Substitutions in an antibody Fv against a bacterial PIN family protein

The target was a putative bacterial toxin-antitoxin system toxin component of the PIN family.

Target sequence: MRVVFDTGTVVSALLFTHGQLAWLRTHWASGDCTPLLSAATAAELTRVLAYPKFKLSADEQHELLGDYLPFAEIVARPRRCPVICRDPADQPFLDLAHSSGATVLVSGDADLSSLAGQTAFDIESPAAYRQRVLGR

Starting Fv, with heavy (H:) and light (L:) chains each numbered sequentially: VH: EVQLVQSGAEVKKPGASVKVSCKASGYTFTDYTMHWVRQAPGQGLEWIGYIYPSDRFTTYRRKFQGRVTMTADTSTSTVYMELSSLRSEDTAVYYCARVVEVNVRVYIDYWGQGTLVTVSS VL: DVQVTQSPSSLSASVGDRVTITCRSSQSRKGIFASKLLSWYLHKPGKAPQLLIYEASKRASGVPDRFSGSGSGTDFTLTISSLQPEDFATYYCQQHGYGSSTFGQGTKVEIK

Here is the predicted structure of the unmutated complex.
Amino acid sequence: MRVVFDTGTVVSALLFTHGQLAWLRTHWASGDCTPLLSAATAAELTRVLAYPKFKLSADEQHELLGDYLPFAEIVARPRRCPVICRDPADQPFLDLAHSSGATVLVSGDADLSSLAGQTAFDIESPAAYRQRVLGR
Amino acid sequence: EVQLVQSGAEVKKPGASVKVSCKASGYTFTDYTMHWVRQAPGQGLEWIGYIYPSDRFTTYRRKFQGRVTMTADTSTSTVYMELSSLRSEDTAVYYCARVVEVNVRVYIDYWGQGTLVTVSS
Amino acid sequence: DVQVTQSPSSLSASVGDRVTITCRSSQSRKGIFASKLLSWYLHKPGKAPQLLIYEASKRASGVPDRFSGSGSGTDFTLTISSLQPEDFATYYCQQHGYGSSTFGQGTKVEIK
């Protein structure tokens, strides 16, 4: 299954050991899904992990990225998705999901979730994705 | 002031079930995971699992999978742990514990007073 | 499941002695996050456990400065620099993992 995860979902899974998204780390590592990245979405993940509020050293940021990036497939130059997000910062996730033939874009962002049913791929909340994959 | 108040001691026969409650106060109940830990006589601390009260997501240690059920009632700020098919080896003091998790950092900051569950024929 | 081994299982010491307890995790993970996921507790009979050290080396509020923690990766140490009579207890380390948590088997500290 080929999946685009938004930055907030990935950051939550990496930073919260006992959160409701911690199961995603096993999900990525097992090969049950192939997470997808572009240059733009990888750059956003890297920038967000560097935010001072997370109090992570550069070495810590690299270790967290090492728990995700090796399992991801890189999409070199995503084409623009015909569906446009109101927030231009979120457009790279749509472009990535469209160009990669992703099955689903997983996001809790209202600007992305409001586009559900308008794209060739599904858009699900992290909770809905968990329920569908794990049955809980 | 954070408090975790557990239900009273239980005596059970083998094959029965027990349900222990843990009432939380002094904090936003849905913001923290609640863990369960037990200590059998003469033994160390043993982690059982946790519940995240906001969406009731649970994770159990494999050894307890299929015998333990954790639930939460947000209207009363109470977590429950039910252990079924009890054996004599399940005799222990059972603790609920609030876990702090901030940016990878994880530790237990408050414990319930403990509930003795005795399983004897 | 992650295994966590404490050493020694028990020890006897006199008031004023320096006591060292070790905790080793079976995880092969590179260790910079192991520190953030490692804590130490004191447990006396008839009482709930009490947090001593979090993030491998940070003292919890109200914990005397004779308690210190160190280590990273798979190897962690709790030190009591000058043992006091109230330090007679069992000590546990706890290592968290993703969707899991493990206590060491405990170290009983007895005063001679």

The structures and binding effects below are computed estimates, and experiments would be needed to confirm them.

(1) Substitution of H:Glu101 to Tyr, in CDR-H3, was predicted to impair binding severely. The glutamate had rested against target Phe16 and Thr17, hydrogen bonding to the Thr17 side chain and the backbone of Thr17 and His18. The mutant could not be placed reliably on the target, but a bulky phenol presumably could not reproduce the carboxylate's bonds to this loop. The starting design remained the parent.

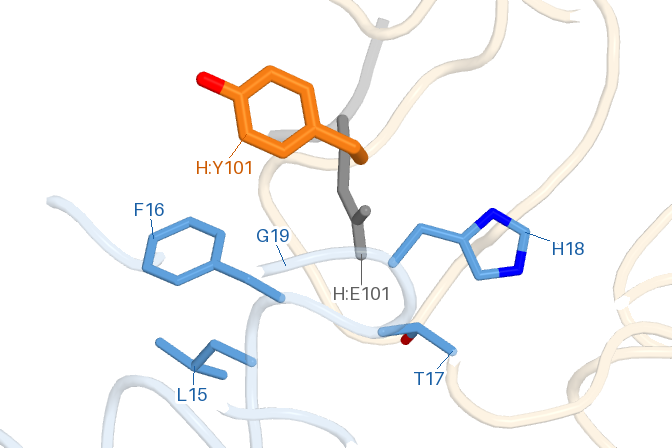
H:Glu101 to Tyr, with the old side chain in gray, the new one in orange and target Leu15 through Gly19 in blue. These views use one predicted model apiece and draw its polar contacts as dashes; the text counts only contacts that most of the models share.

(2) The H:Asn103 to Gly mutant, also in CDR-H3, was predicted to bind much more weakly and was dropped. The asparagine had lain against target Phe54, and no dependable model of the mutant complex emerged. Glycine may have both removed that contact and loosened the binder's loop.

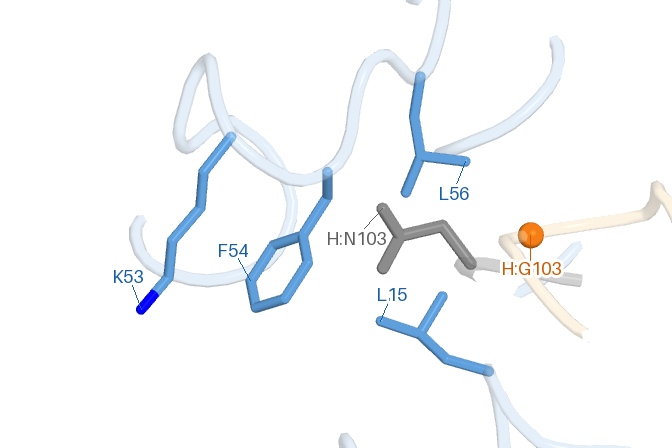
H:Asn103 to Gly, with target Leu15, Lys53, Phe54 and Leu56.

(3) In CDR-L3, L:Tyr98 to Ile was computed to be favorable. Tyrosine had contacted target Thr17 and Arg25, with hydrogen bonds to Arg25 and the Leu14 backbone, whereas isoleucine kept only the packing against Arg25. The backbone bond between L:Gly99 and target Thr17 was also lost, while the L:Ile32 backbone gained one to target Glu63. A compact aliphatic group may have fitted beside the arginine well enough to outweigh the lost bonds. This mutant became the parent.

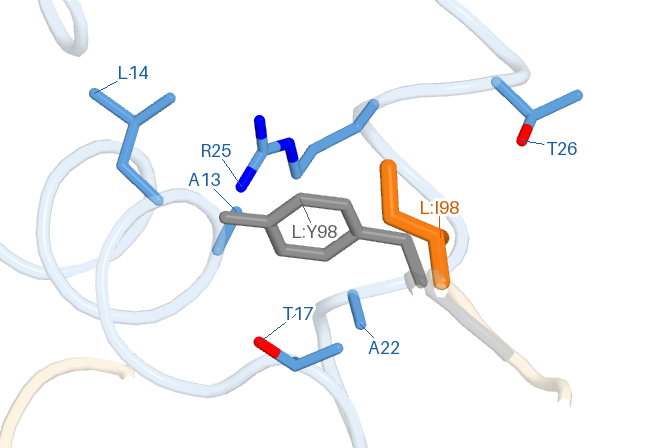
L:Tyr98 to Ile, with target residues including Leu14, Thr17, Ala22 and Arg25.

(4) Changing L:Phe33 to Leu, in CDR-L1, was predicted to improve binding. Leucine gave up the ring's contact with target Leu56 but kept those with Glu60, Glu63 and Leu64, and its backbone formed a hydrogen bond to Glu63. In addition, H:Val104 reached target Leu64, and L:Arg29 formed a salt bridge with target Glu63. The smaller hydrophobic side chain may have let the loop settle better against this helix. The substitution was carried forward.

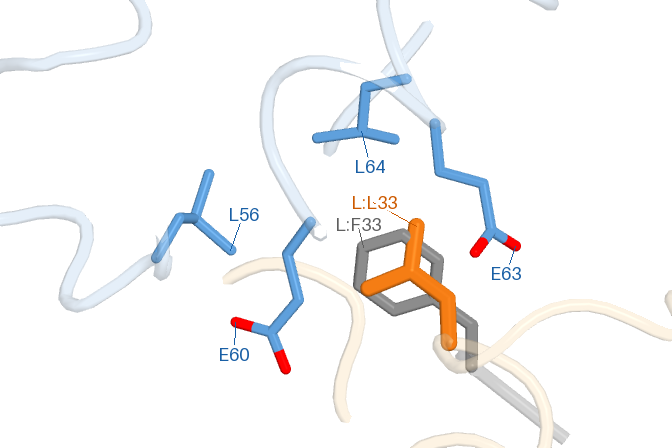
L:Phe33 to Leu, with target Leu56, Glu60, Glu63 and Leu64.

(5) L:Leu37 to Arg, in CDR-L1, was predicted to boost binding. Leucine had only grazed target Thr17, whereas the longer arginine packed against it. L:Ile98 also met Thr17, L:Gly99 recovered its backbone bond there, and H:Thr33 gained contact with target His18. The new positive charge lay near target Arg25, but a similar close approach by L:Arg29 disappeared. Better enclosure of the target loop probably outweighed any repulsion, and the mutant became the parent.

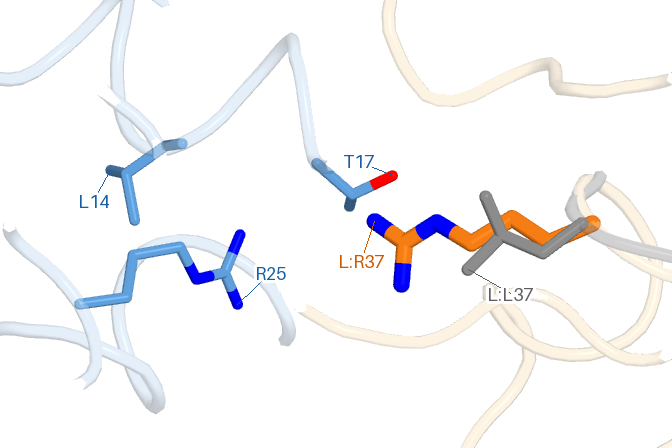
L:Leu37 to Arg, with target Leu14, Thr17 and Arg25.

(6) The CDR-L3 substitution L:Ile98 to Gly was predicted to diminish binding. Isoleucine had leaned on target Thr17 and Arg25, but glycine scarcely reached Thr17. Among other shifts, L:Arg29 lost a salt bridge it had by then formed with target Asp67, L:Arg37 exchanged packing for a hydrogen bond at target Thr17, and L:His96 gained a bond to target His18. The new polar contacts apparently did not make up for the missing side chain, and the parent was kept.

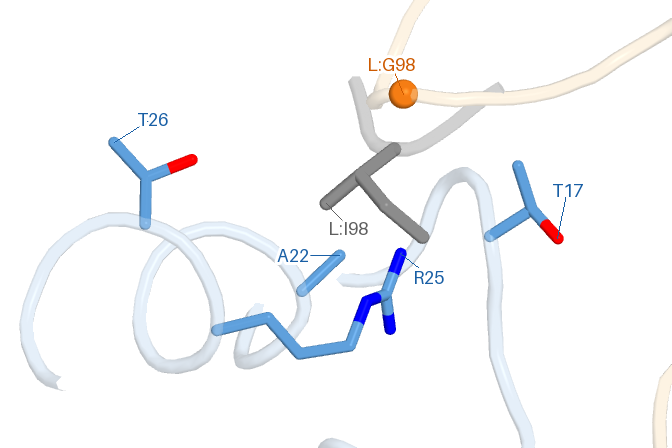
L:Ile98 to Gly, with target Thr17, Ala22, Arg25 and Thr26.

(7) H:Glu101 to Ile, in CDR-H3, was computed to be strongly unfavorable and was not retained. Isoleucine still touched target Phe16 and His18 but made none of the glutamate's hydrogen bonds. Packing by H:Thr33, H:Tyr52 and L:Ile98 against the same loop was reduced, although H:Val106 and L:Arg37 gained interactions with target Thr17. Together with the tyrosine mutant, this suggested that the site needed well-placed hydrogen bond acceptors more than hydrophobic bulk.

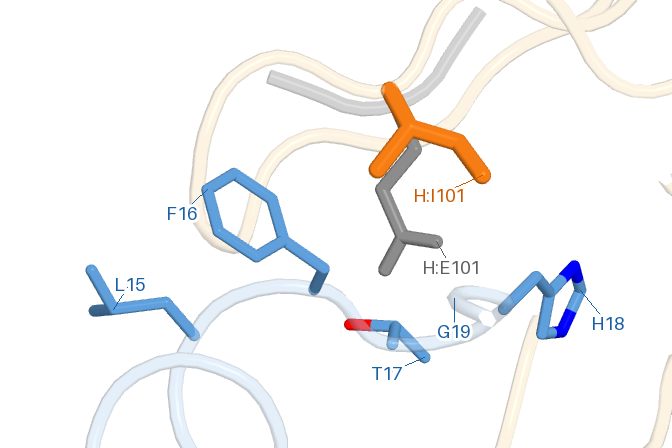
H:Glu101 to Ile, with target Leu15 through Gly19.

(8) L:His96 to Gln, in CDR-L3, left predicted binding about the same. Histidine had packed against target His18, and glutamine hydrogen bonded to it instead. That target residue meanwhile lost its bonds to the L:Gly97 and L:Ser100 backbones and its packing with H:Glu101. Gains and losses appeared to balance, and the parent stood.

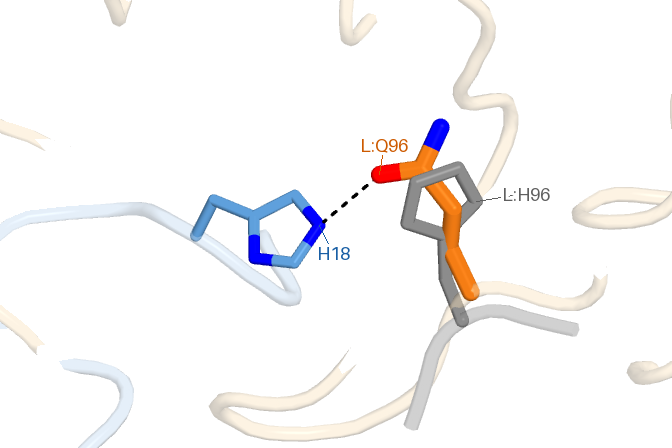
L:His96 to Gln, with target His18.

(9) When H:Asn103 to Gly was made in CDR-H3 of the current parent, the mutant was predicted to bind far more weakly. Contact with target Phe54 vanished, and glycine only brushed Leu15 and Phe16. Neighboring H:Val104 lost its backbone bond to target Leu15, H:Tyr52 left target Gly19, and L:Leu33 lost its bond to target Glu63. These wider losses suggested that a side chain here helped hold CDR-H3 in shape. Asparagine was retained.

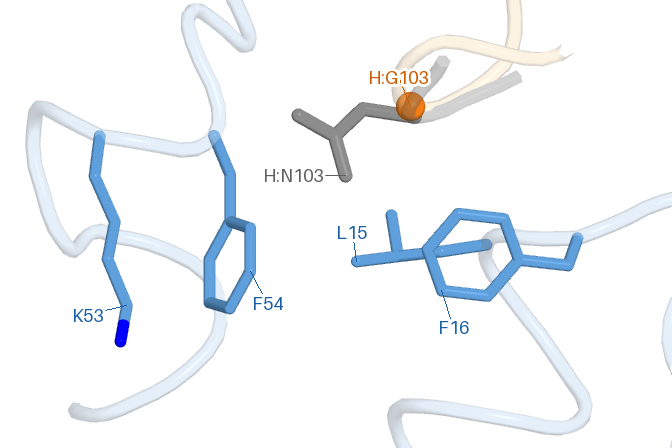
H:Asn103 to Gly, with target Leu15, Phe16, Lys53 and Phe54.

(10) In CDR-L1, L:Gly31 to His was computed to be roughly neutral and was not adopted. Both residues made only glancing contact with target Glu63, so the added ring seemed to find little to engage. H:Glu101 lost its packing against target His18, at no evident cost.

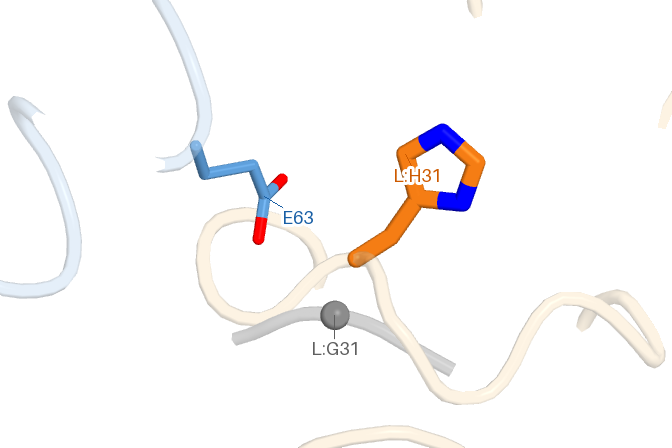
L:Gly31 to His, with target Glu63.

(11) The L:Arg29 to Lys mutant, in CDR-L1, was predicted to bind about as tightly as the parent, which was kept. Arginine had formed a salt bridge with target Asp67, whereas lysine found no lasting partner. Elsewhere, H:Arg105 gained packing against target Lys55. The bridge may have contributed little, as is common for ion pairs exposed to water.

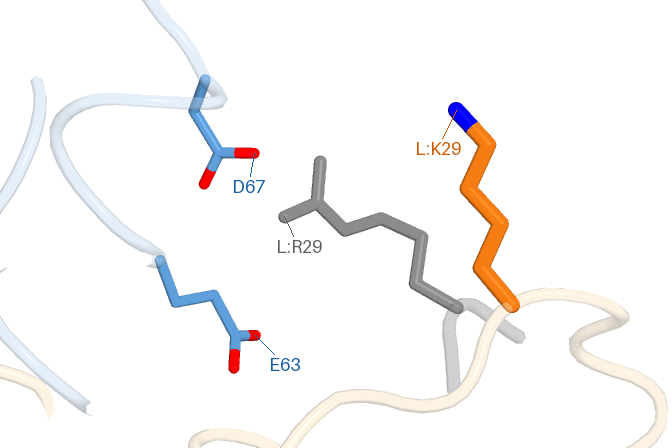
L:Arg29 to Lys, with target Glu63 and Asp67.

(12) L:Gly31 to Ala, in CDR-L1, had little predicted effect on binding. Like glycine, alanine hardly met target Glu63. H:Arg105 gained packing with target Lys55, while H:Phe57 and H:Glu101 lost packing with target Trp23 and His18, respectively. As with histidine, the result pointed to a peripheral position, and glycine stayed.

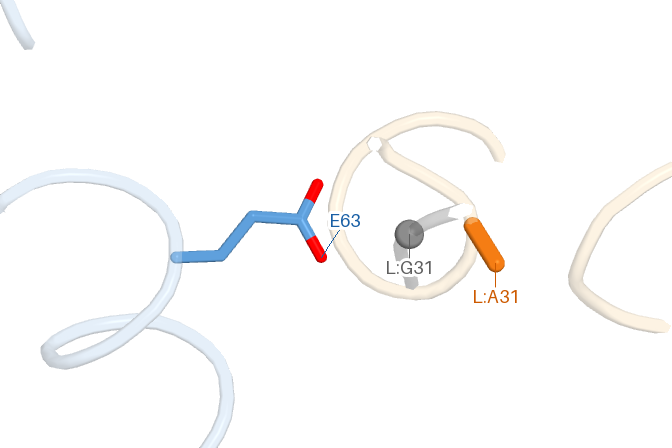
L:Gly31 to Ala, with target Glu63.

(13) Shortening L:Ile98 to Val, in CDR-L3, was predicted neither to improve nor to impair binding appreciably. Valine remained against target Arg25 and contacted Ala22 in place of Thr17. Given the tyrosine and glycine results, a modest branched hydrophobic side chain appeared to suit this site. The parent was unchanged.

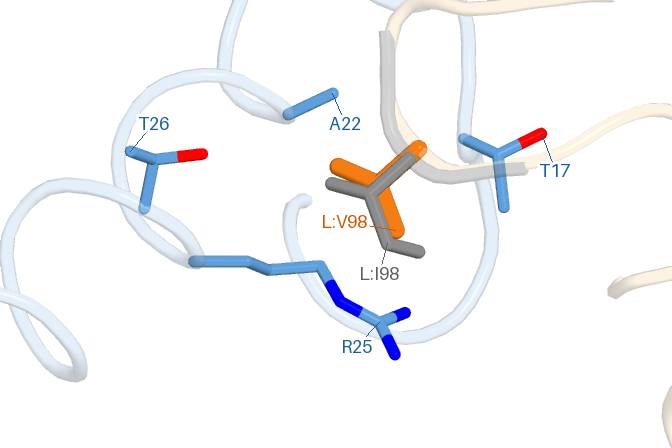
L:Ile98 to Val, with target Thr17, Ala22, Arg25 and Thr26.

(14) Predicted binding was essentially unaltered by L:Ile32 to Tyr, in CDR-L1. Either residue lay against target Asp59 and Glu60 and bonded to Glu63 through its backbone. The larger ring added no new partner, which may explain the result, and isoleucine was kept.

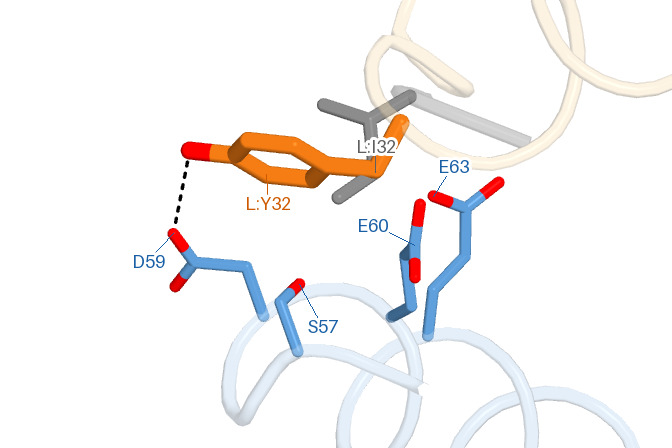
L:Ile32 to Tyr, with target Ser57, Asp59, Glu60 and Glu63.

(15) H:Asn103 to Val, in CDR-H3, was computed to be about neutral and was not carried forward. Valine preserved the contact with target Phe54 and added Leu15 and Leu56, while H:Glu101 lost packing against target His18. Set beside the glycine mutants, this implied that having a side chain against Phe54 mattered more than the amide itself.

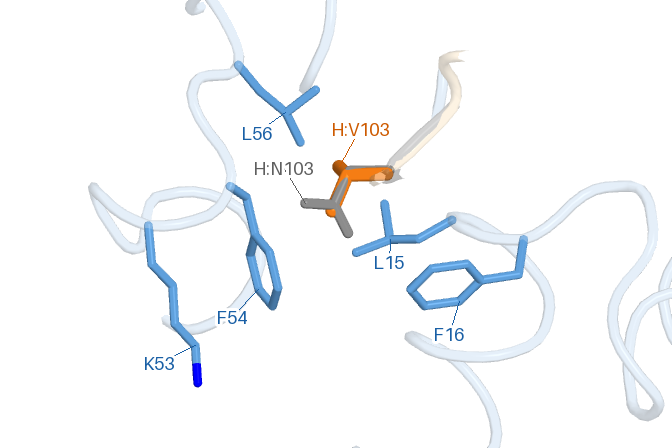
H:Asn103 to Val, with target Leu15, Phe16, Lys53, Phe54 and Leu56.

The best design overall was mutant 5, which combined L:Tyr98 to Ile, L:Phe33 to Leu and L:Leu37 to Arg. It was predicted to bind far more tightly than the starting Fv, and its interface was modelled with confidence.

Final sequence: VH: EVQLVQSGAEVKKPGASVKVSCKASGYTFTDYTMHWVRQAPGQGLEWIGYIYPSDRFTTYRRKFQGRVTMTADTSTSTVYMELSSLRSEDTAVYYCARVVEVNVRVYIDYWGQGTLVTVSS VL: DVQVTQSPSSLSASVGDRVTITCRSSQSRKGILASKRLSWYLHKPGKAPQLLIYEASKRASGVPDRFSGSGSGTDFTLTISSLQPEDFATYYCQQHGIGSSTFGQGTKVEIK

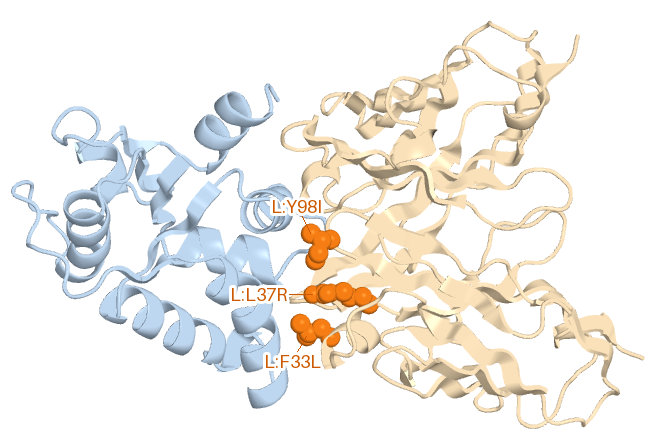
The final complex, with the target in pale blue, the binder in pale orange and side chains that differ from the start as orange spheres.

The predictions favored a binder that closely surrounded the target loop from Phe16 to Gln20. They called for glutamate at H:101 to hydrogen bond with target Thr17 and His18, and for asparagine or valine at H:103 against target Phe54. In the light chain, they favored isoleucine or valine at L:98 beside target Arg25, arginine over leucine at L:37 against target Thr17, and leucine over phenylalanine at L:33 against the target helix bearing Glu60, Glu63 and Leu64. CDR-H2 supplied aromatic contacts and a salt bridge from H:Asp55 to target Arg130, but their importance was not tested. Positions L:29, L:31, L:32 and L:96 tolerated the substitutions tried, without predicted gain. The choices to avoid, by these predictions, were tyrosine or isoleucine at H:101 and glycine at H:103 above all, followed by glycine or tyrosine at L:98.